Side-chain replacements in a nanobody against an Alicyclobacillus thioredoxin family protein

The starting design was a nanobody (VHH) modelled against a loop-rich surface of a thioredoxin family protein from Alicyclobacillus. All structures and outcomes here were predicted rather than measured, so real binding may differ.

Target sequence: MLEEVEDSELQERLWKTDGPLVVFFHTPLCGTCKVGRKMLTVALAALPEVPSVACNLNAMPHWAQDWQISSVPCLLVVERLKVVERVYAFESAGHLFRVLQPYCS

Starting nanobody: QVQLVESGGGLVQAGGSLRLSCAASGFTIRIANMYWYRQAPGKEREWVAAIDESSSEIRYADSVKGRFTISRDNAKNTVYLQMNSLKPEDTAVYYCNVEAYGGGGTVRLYWGQGTQVTVSA

A model of the two together, with the target as the first chain:
Amino acid sequence: MLEEVEDSELQERLWKTDGPLVVFFHTPLCGTCKVGRKMLTVALAALPEVPSVACNLNAMPHWAQDWQISSVPCLLVVERLKVVERVYAFESAGHLFRVLQPYCS
Amino acid sequence: QVQLVESGGGLVQAGGSLRLSCAASGFTIRIANMYWYRQAPGKEREWVAAIDESSSEIRYADSVKGRFTISRDNAKNTVYLQMNSLKPEDTAVYYCNVEAYGGGGTVRLYWGQGTQVTVSA
């Protein structure tokens, strides 16, 4: 389940999560983001539970600078405050499954 | 080069009105989604209003519904925010934001530098 969080909760999750955190960046009217969210939801449902959140990048634009995000949709895997995966071309739920599978316990 | 320039901010008494403008250059707004966001001191930036490329989908945050109107003028490459019945809690820096299609299934995000709106009691 991909919970929508605001910037303050994202920061709290980054400090509290002991392993990888999946972060999906989107914006309200982005049509391709809606498609990407569906693909990601399917991929996450086929995987062991991994901490994951959705974030409106335009409400937290400092992350665009900090993590060098230039477009949406964007999927990151963040571990110890470092980006360890970055995906702009979602392609399919199968692709996202393969990208995320190494990070599931 | 994409550039967004906001204008029209200032000091106004509660109950007053302001019209913000966001002039775009380096791309046509005809094919872009346009947004207004705002950020009050000590607060997180929040979404205010959105208008899609055809003006067929227009949305507002609950806190501004009925008072604010977003519009676009494609001939002037400009988007507007008409703000009526202003309240002190509307005090913030207002930012224009655009989503421009960048190919490959993604949209690119651009911001203006913001314009200050201050509403006095």
């Amino acid at each position: 389940m991909l919970e929508e969080v605001e910037d303050s909760e994202l920061q709290e999750r980054l400090w509290k999560t002991d392993g990888p955190l999946v972060v999906f960046f989107h914006t309200p009217l982005c049509g391709t983001c809606k498609v990407g969210r569906k693909m990601l939801t399917v991929a996450l449902a086929a995987l062991p539970e991994v901490p994951s959140v959705a974030c409106n990048l335009n409400a937290m634009p400092h992350w665009a600078q900090d993590w060098q995000i230039s477009s949406v949709p964007c999927l990151l895997v963040v571990e110890r405050l470092k980006v360890v995966e970055r995906v702009y071309a979602f392609e399919s739920a199968g692709h996202l499954f393969r990208v995320l599978q190494p990070y599931c316990s | 080069q994409v550039q967004l320039v906001e204008s029209g901010g200032g000091l106004v008494q509660a109950g007053g009105s302001l019209r913000l403008s966001c002039a775009a250059s380096g791309f046509t707004i005809r094919i872009a989604n346009m947004y207004w966001y705002r950020q009050a001191p000590g607060k997180e930036r929040e979404w205010v209003a959105a208008i899609d490329e055809s003006s067929s989908e227009i949305r507002y945050a609950d806190s501004v519904k009925g008072r604010f109107t977003i519009s676009r003028d494609n001939a002037k490459n400009t988007v507007y925010l008409q703000m009526n019945s202003l309240k002190p809690e509307d005090t913030a820096v207002y930012y224009c934001n655009v989503e421009a299609y960048g190919g490959g299934g993604t949209v690119r995000l651009y911001w203006g530098q913001g314009t200050q709106v201050t509403v006095s009691a």

Numbering runs sequentially along each chain, without an antibody scheme. The binder's CDR1 (Asn33, Tyr35) and CDR2 (Ala50, Glu57, Arg59) gathered around target Leu29. In CDR3, Glu99 hydrogen-bonded to target Thr27, Val107 paired its backbone with that of target Val72, and Leu109 rested against target Thr27, Leu57 and Val72. The framework took part too, with Tyr37 and Trp111 against target Asn58. Each mutant was built on, and compared with, the best design so far, called the reference.

1. Val107Gln/Leu109Ser made two CDR3 residues polar. Both had touched target Val72, and Leu109 also reached target Thr27 and Leu57. The mutant ranked far lower. It could not be placed reliably on the target, perhaps because this patch needed nonpolar cover, though neither replacement could be blamed individually.

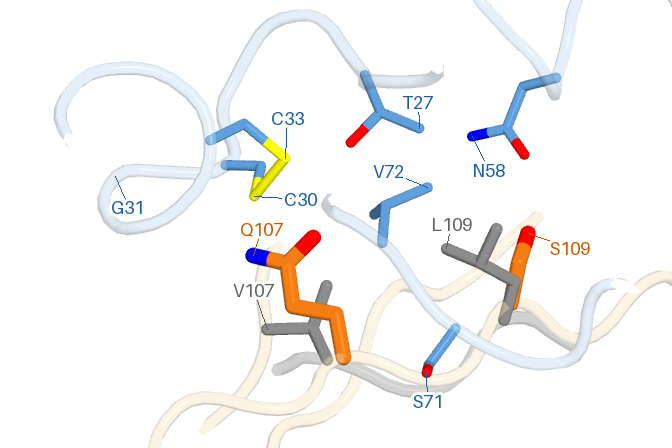
Val107Gln/Leu109Ser laid onto the earlier pose near target Thr27, Asn58 and Val72, with old side chains gray, new ones orange and target residues blue. In every panel, a dashed line is a polar contact in that particular model; some don't hold up in repeat predictions, and the text doesn't count them.

2. Ile29Thr put a smaller, polar residue at a CDR1 position that had no lasting contact with the target. The calculation strongly favored it, and it became the reference. Thr29 made no consistent contact either, but binder Leu109 gained a backbone hydrogen bond with target Ser70, while framework Glu44 lost its bonds to target Ser8. The benefit was presumably indirect, through loop shape or the seating of the nanobody.

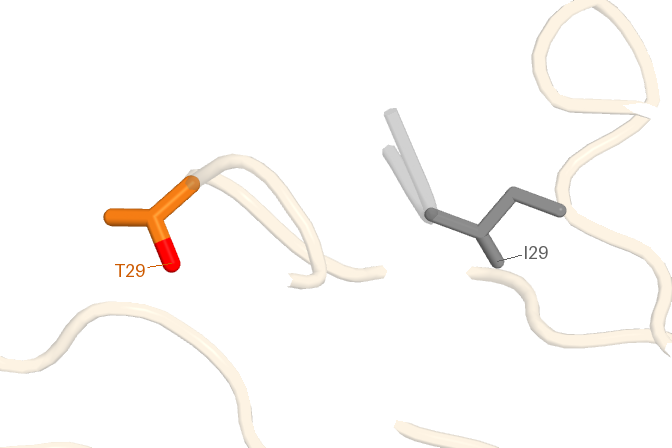
Ile29Thr, with the old binder laid onto the new pose and no target residue near enough to draw.

3. Leu109Trp enlarged the CDR3 residue that bonded to the target's Ser70 backbone and lay against its Val72. This mutant ranked lower. The indole spread across target Leu57, Asn58 and Ile69 through Val72, but the backbone bond disappeared. Accommodating the ring probably displaced the binder's main chain.

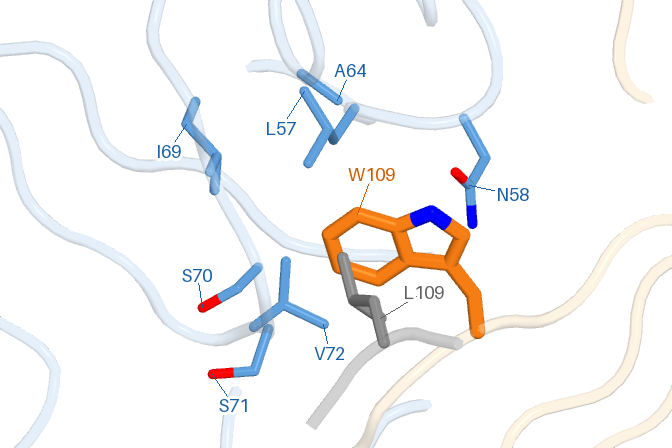
Leu109Trp among target Leu57, Asn58, Ser70 and Val72.

4. Asn33Tyr replaced a CDR1 amide that touched target Leu29 and hydrogen-bonded to its backbone. The calculation disfavored it. Tyrosine kept those interactions, added a bond to the target's Gly31 backbone and reached target Cys30, so the contacts did not explain the decline.

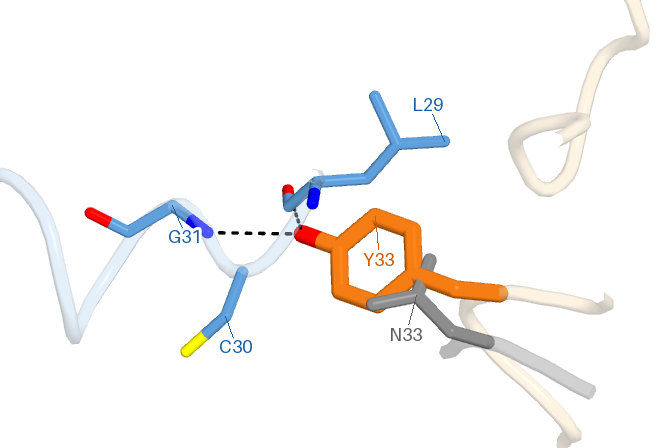
Asn33Tyr beside target Leu29, Cys30 and Gly31.

5. Leu109Pro changed the CDR3 leucine that met target Ser70 and Val72. It ranked far below the reference. Proline only grazed the target, and the bond to target Ser70 was gone. With no amide hydrogen and a constrained backbone, proline was probably ill suited to main-chain pairing.

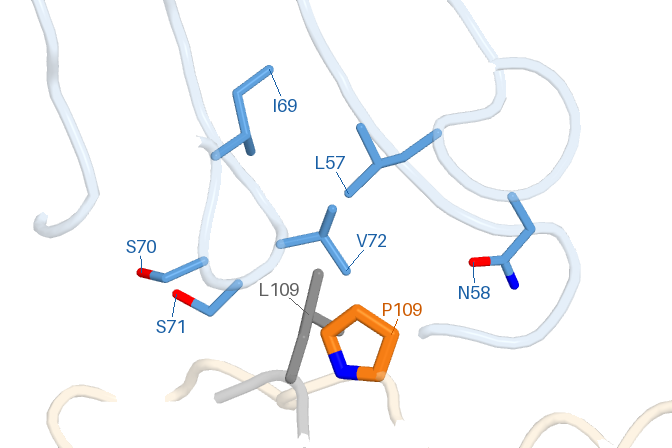
Leu109Pro with target Leu57, Asn58, Ser70 and Ser71.

6. Glu99Asp/Val107Gly shortened the CDR3 acid bonded to target Thr27 and removed the side chain where the binder's backbone paired with target Val72. The pair was strongly disfavored. No dependable binding geometry emerged. Aspartate may have fallen short of its partner, or glycine may have loosened the loop.

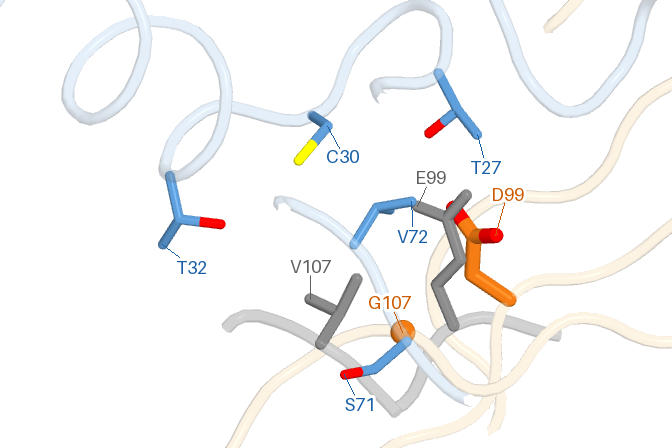
Glu99Asp/Val107Gly near target Thr27, Cys30 and Val72.

7. Tyr35Arg exchanged a CDR1 aromatic, by now hydrogen-bonded to target Thr27, for a flexible cation. The mutant ranked much lower, and its position on the target was uncertain. Arginine plausibly could not reproduce a rigid ring presenting a hydroxyl to an uncharged patch.

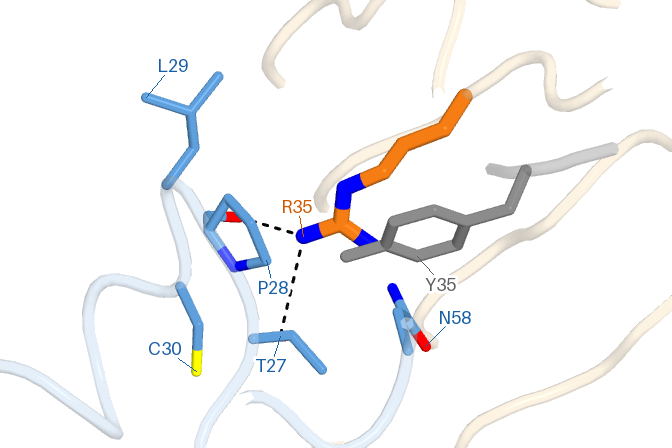
Tyr35Arg near target Thr27, Pro28, Leu29 and Asn58.

8. Arg59Gly/Gly104Leu removed a CDR2 side chain lying against target Leu29 and added one in CDR3, where glycine skimmed target Tyr88 and Ala89. Together they ranked lower. Gly59 lost the contact, while Leu104 remained as marginal as glycine had been. Reduced cover of target Leu29 was a likely cost, although the replacements were not separated.

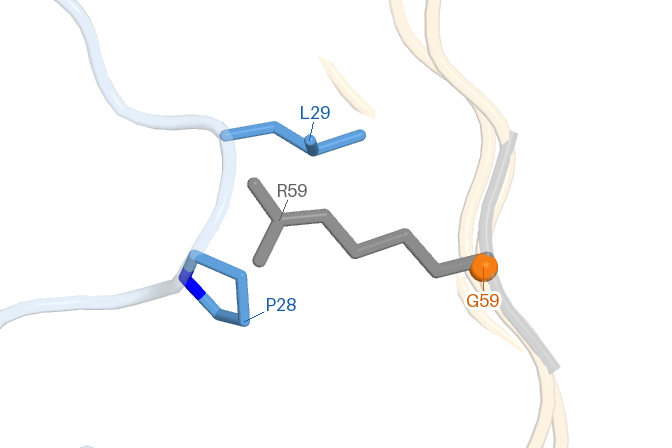
Arg59Gly beside target Pro28 and Leu29.

9. Gly104Tyr placed a ring at the CDR3 position that brushed target Tyr88 and Ala89. It ranked higher and joined Ile29Thr in the reference. Tyr104 had no persistent target contact, so the interface offered no direct explanation. Replacing glycine may have restricted the loop's flexibility.

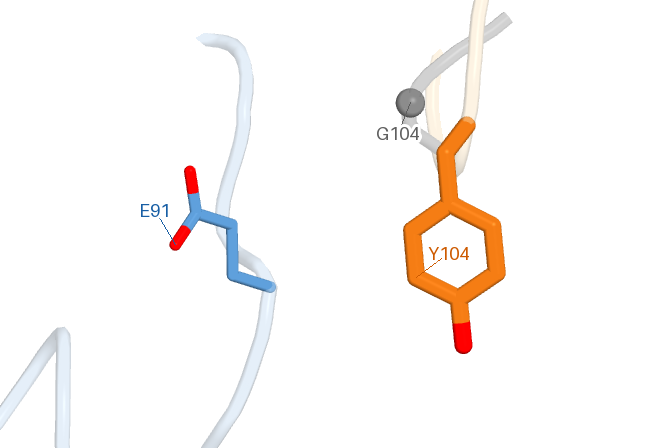
Gly104Tyr with target Glu91.

10. Asn33Tyr/Tyr35Leu altered CDR1 where Asn33 engaged target Leu29, and Tyr35 bonded to target Thr27 and leaned on target Asn58. The calculation strongly disfavored the combination. Tyr33 still touched target Leu29 and Leu35 scarcely reached it, but neither formed a hydrogen bond. Framework Tyr37 and Trp47 also lost contact with target Pro61 and Asn58, respectively, suggesting a disturbance beyond the loop.

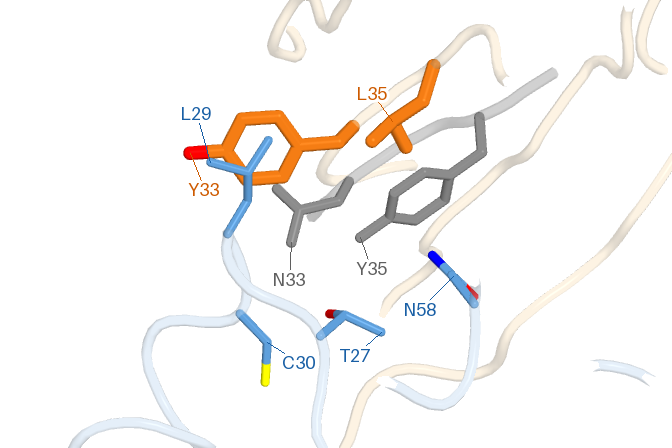
Asn33Tyr/Tyr35Leu near target Thr27, Leu29, Cys30 and Asn58.

11. Glu99Gln/Leu109Phe neutralized the CDR3 partner of target Thr27 and enlarged the leucine against target Ser70 and Val72. This ranked far lower, with no trustworthy placement on the target. Loss of the carboxylate, the bulk of the ring, or both could have been responsible.

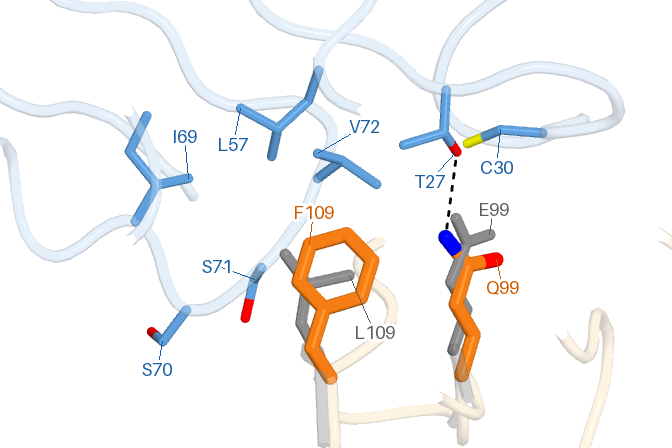
Glu99Gln/Leu109Phe with target Thr27, Leu57, Ser70 and Val72.

12. Arg59Lys kept the positive charge of the CDR2 residue resting on target Leu29. It was strongly disfavored. Lysine still touched that leucine, but binder Tyr35 shifted from target Asn58 toward target Pro28 and Leu29, and framework Tyr37 and Trp47 lost packing. Arginine's flat guanidinium may have supported the overall seating in a way that charge alone could not.

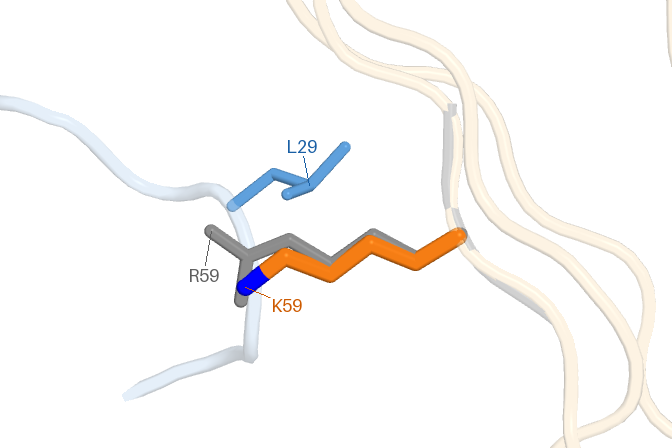
Arg59Lys beside target Leu29, with the old binder laid onto the new pose.

13. Ile51Pro changed a CDR2 residue in only glancing contact with target Leu29. The mutant fell far down the ranking. Proline's own contact was equally faint, but binder Tyr35 moved toward target Leu29, and packing against target Asn58 and Pro61 was lost. Proline probably distorted the strand supporting the binding face.

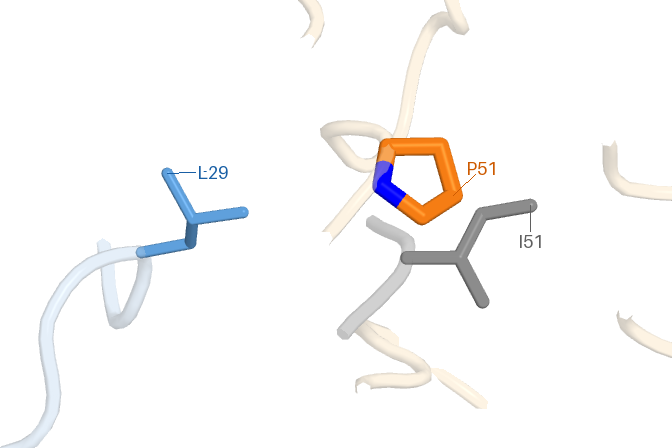
Ile51Pro near target Leu29.

14. Leu109Ala trimmed the CDR3 side chain against target Ser70 and Val72 to a methyl group. It ranked much lower. Alanine merely brushed target Asn58, the backbone bond to target Ser70 vanished, and binder Tyr37 lost its hydrogen bond to target Asn58. Since alanine can make the same backbone bonds as leucine, the larger side chain probably held the main chain in place.

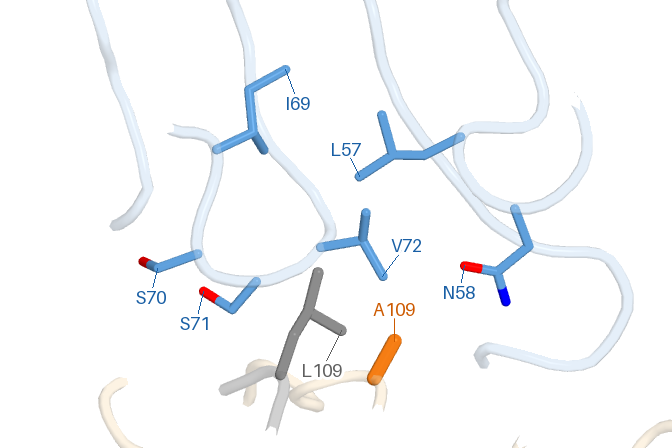
Leu109Ala among target Asn58, Ser70 and Val72.

15. Asn33Thr introduced a beta-branched residue where the CDR1 asparagine touched target Leu29 and bonded to its backbone. The calculation heavily disfavored it. Threonine kept the packing without the hydrogen bond, apparently giving up an interaction and supplying nothing in return.

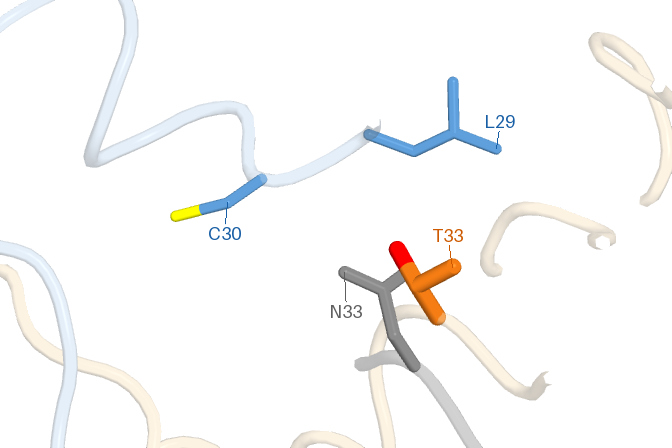
Asn33Thr beside target Leu29 and Cys30.

16. Leu109Trp was now tested in the reference carrying Tyr104, where the leucine met target Ser70 and Val72. It ranked far lower. The ring again made broad contact without the backbone bond to target Ser70. Binder Glu57 gained a salt bridge to target Lys34, but binder Tyr35 and Tyr37 lost contacts around target Asn58 and Pro61, suggesting that the extra bulk shifted the nanobody.

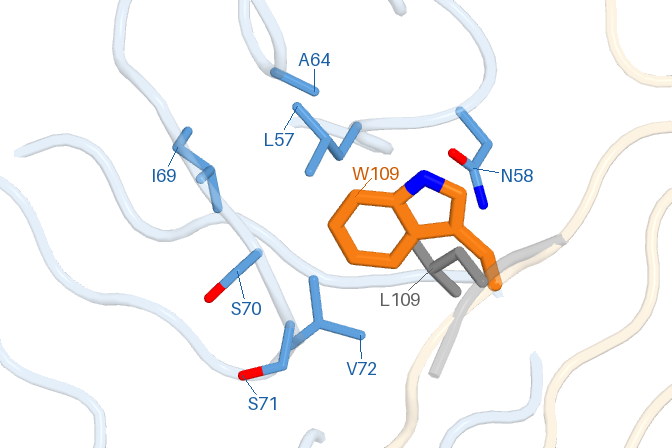
Leu109Trp near target Leu57, Asn58, Ser70 and Val72, with the old binder laid onto the new pose.

17. Tyr35Arg was also repeated in this reference, where the CDR1 tyrosine bonded to target Thr27 and lay against target Asn58. It was strongly disfavored. Once more no reliable complex was predicted, consistent with a poor fit for a long, charged side chain here.

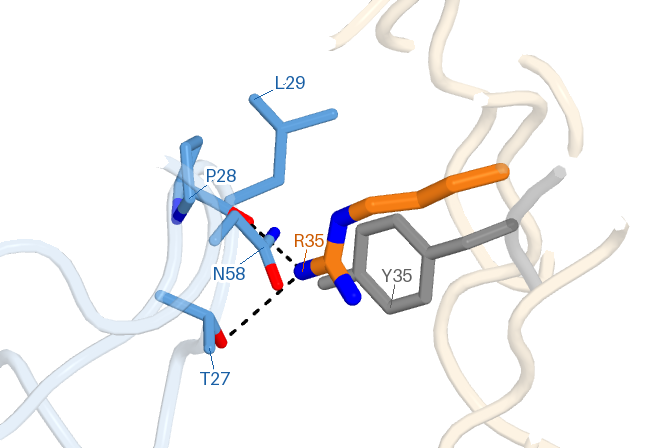
Tyr35Arg with target Thr27, Pro28, Leu29 and Asn58.

18. Asn33Leu/Val107Leu placed leucines at the CDR1 position bonded to target Leu29 and the CDR3 position paired with target Val72. The mutant ranked higher and became the reference. Leu33 gave up the hydrogen bond but lay against target Leu29 and Cys30. Leu107 also reached that cysteine and kept its backbone pairing, although binder Leu109 lost contact with target Val72. Nonpolar cover of the cysteine probably outweighed the losses, but neither replacement could be credited alone.

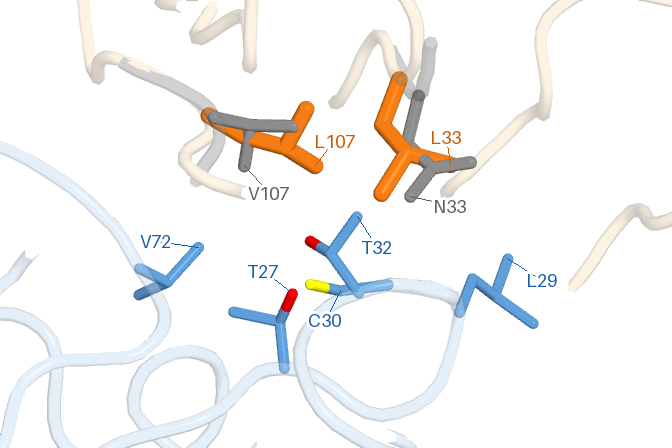
Asn33Leu/Val107Leu around target Leu29, Cys30 and Val72.

19. Glu99Met swapped the CDR3 carboxylate bonded to target Thr27 for a nonpolar chain of similar length. It ranked far below the reference. Methionine touched target Thr27 and Val72 without the hydrogen bond, and framework packing against target Asn58 and Pro61 diminished. Filling the space was apparently no substitute for the polar interaction.

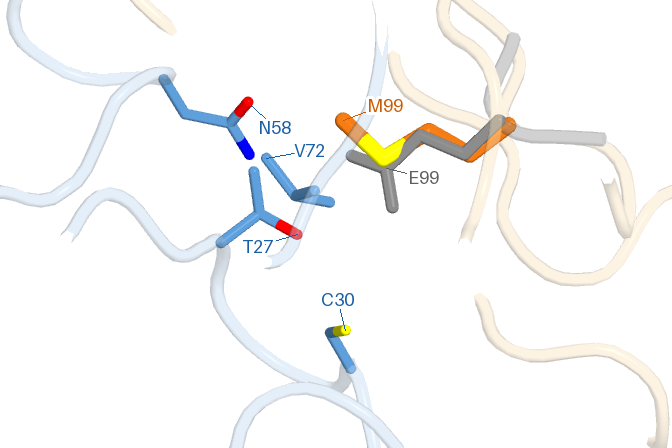
Glu99Met near target Thr27, Cys30, Asn58 and Val72.

The best design overall was mutant 18, carrying Ile29Thr/Asn33Leu/Gly104Tyr/Val107Leu. It ranked far higher than the start, and its interface was predicted with confidence.

Final nanobody: QVQLVESGGGLVQAGGSLRLSCAASGFTTRIALMYWYRQAPGKEREWVAAIDESSSEIRYADSVKGRFTISRDNAKNTVYLQMNSLKPEDTAVYYCNVEAYGGYGTLRLYWGQGTQVTVSA

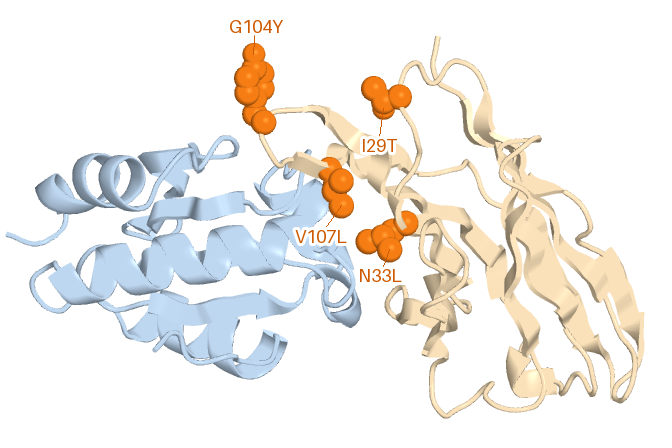
The whole final complex, with the target pale blue, the binder pale orange and side chains that differ from the start as orange spheres.

For this target, the predictions favored a binder that surrounded the target's Leu29 and Cys30. Binder Leu33, Glu57 and Arg59 covered the leucine, while Leu33 and Leu107, favored as a pair, covered the cysteine. They also favored a CDR3 paired backbone to backbone with the target, through Leu107 to target Val72 and Leu109 to target Ser70. Glutamate was preferred at binder position 99, opposite target Thr27, and tyrosine at 35, which joined framework Tyr37, Trp47 and Trp111 in an aromatic face over target Asn58 and Pro61. Binder Thr29 and Tyr104 were favored without lasting target contacts.

The calculation disfavored tryptophan, alanine or proline at binder position 109, methionine at 99, arginine at 35, tyrosine or threonine at 33, proline at 51 and even lysine at 59. Aspartate or glutamine at 99 and glutamine or glycine at 107 also appeared in much lower-ranking mutants, though only alongside other replacements. Broader contact alone did not ensure a higher rank, and every favored mutant preserved the CDR3 backbone pairing.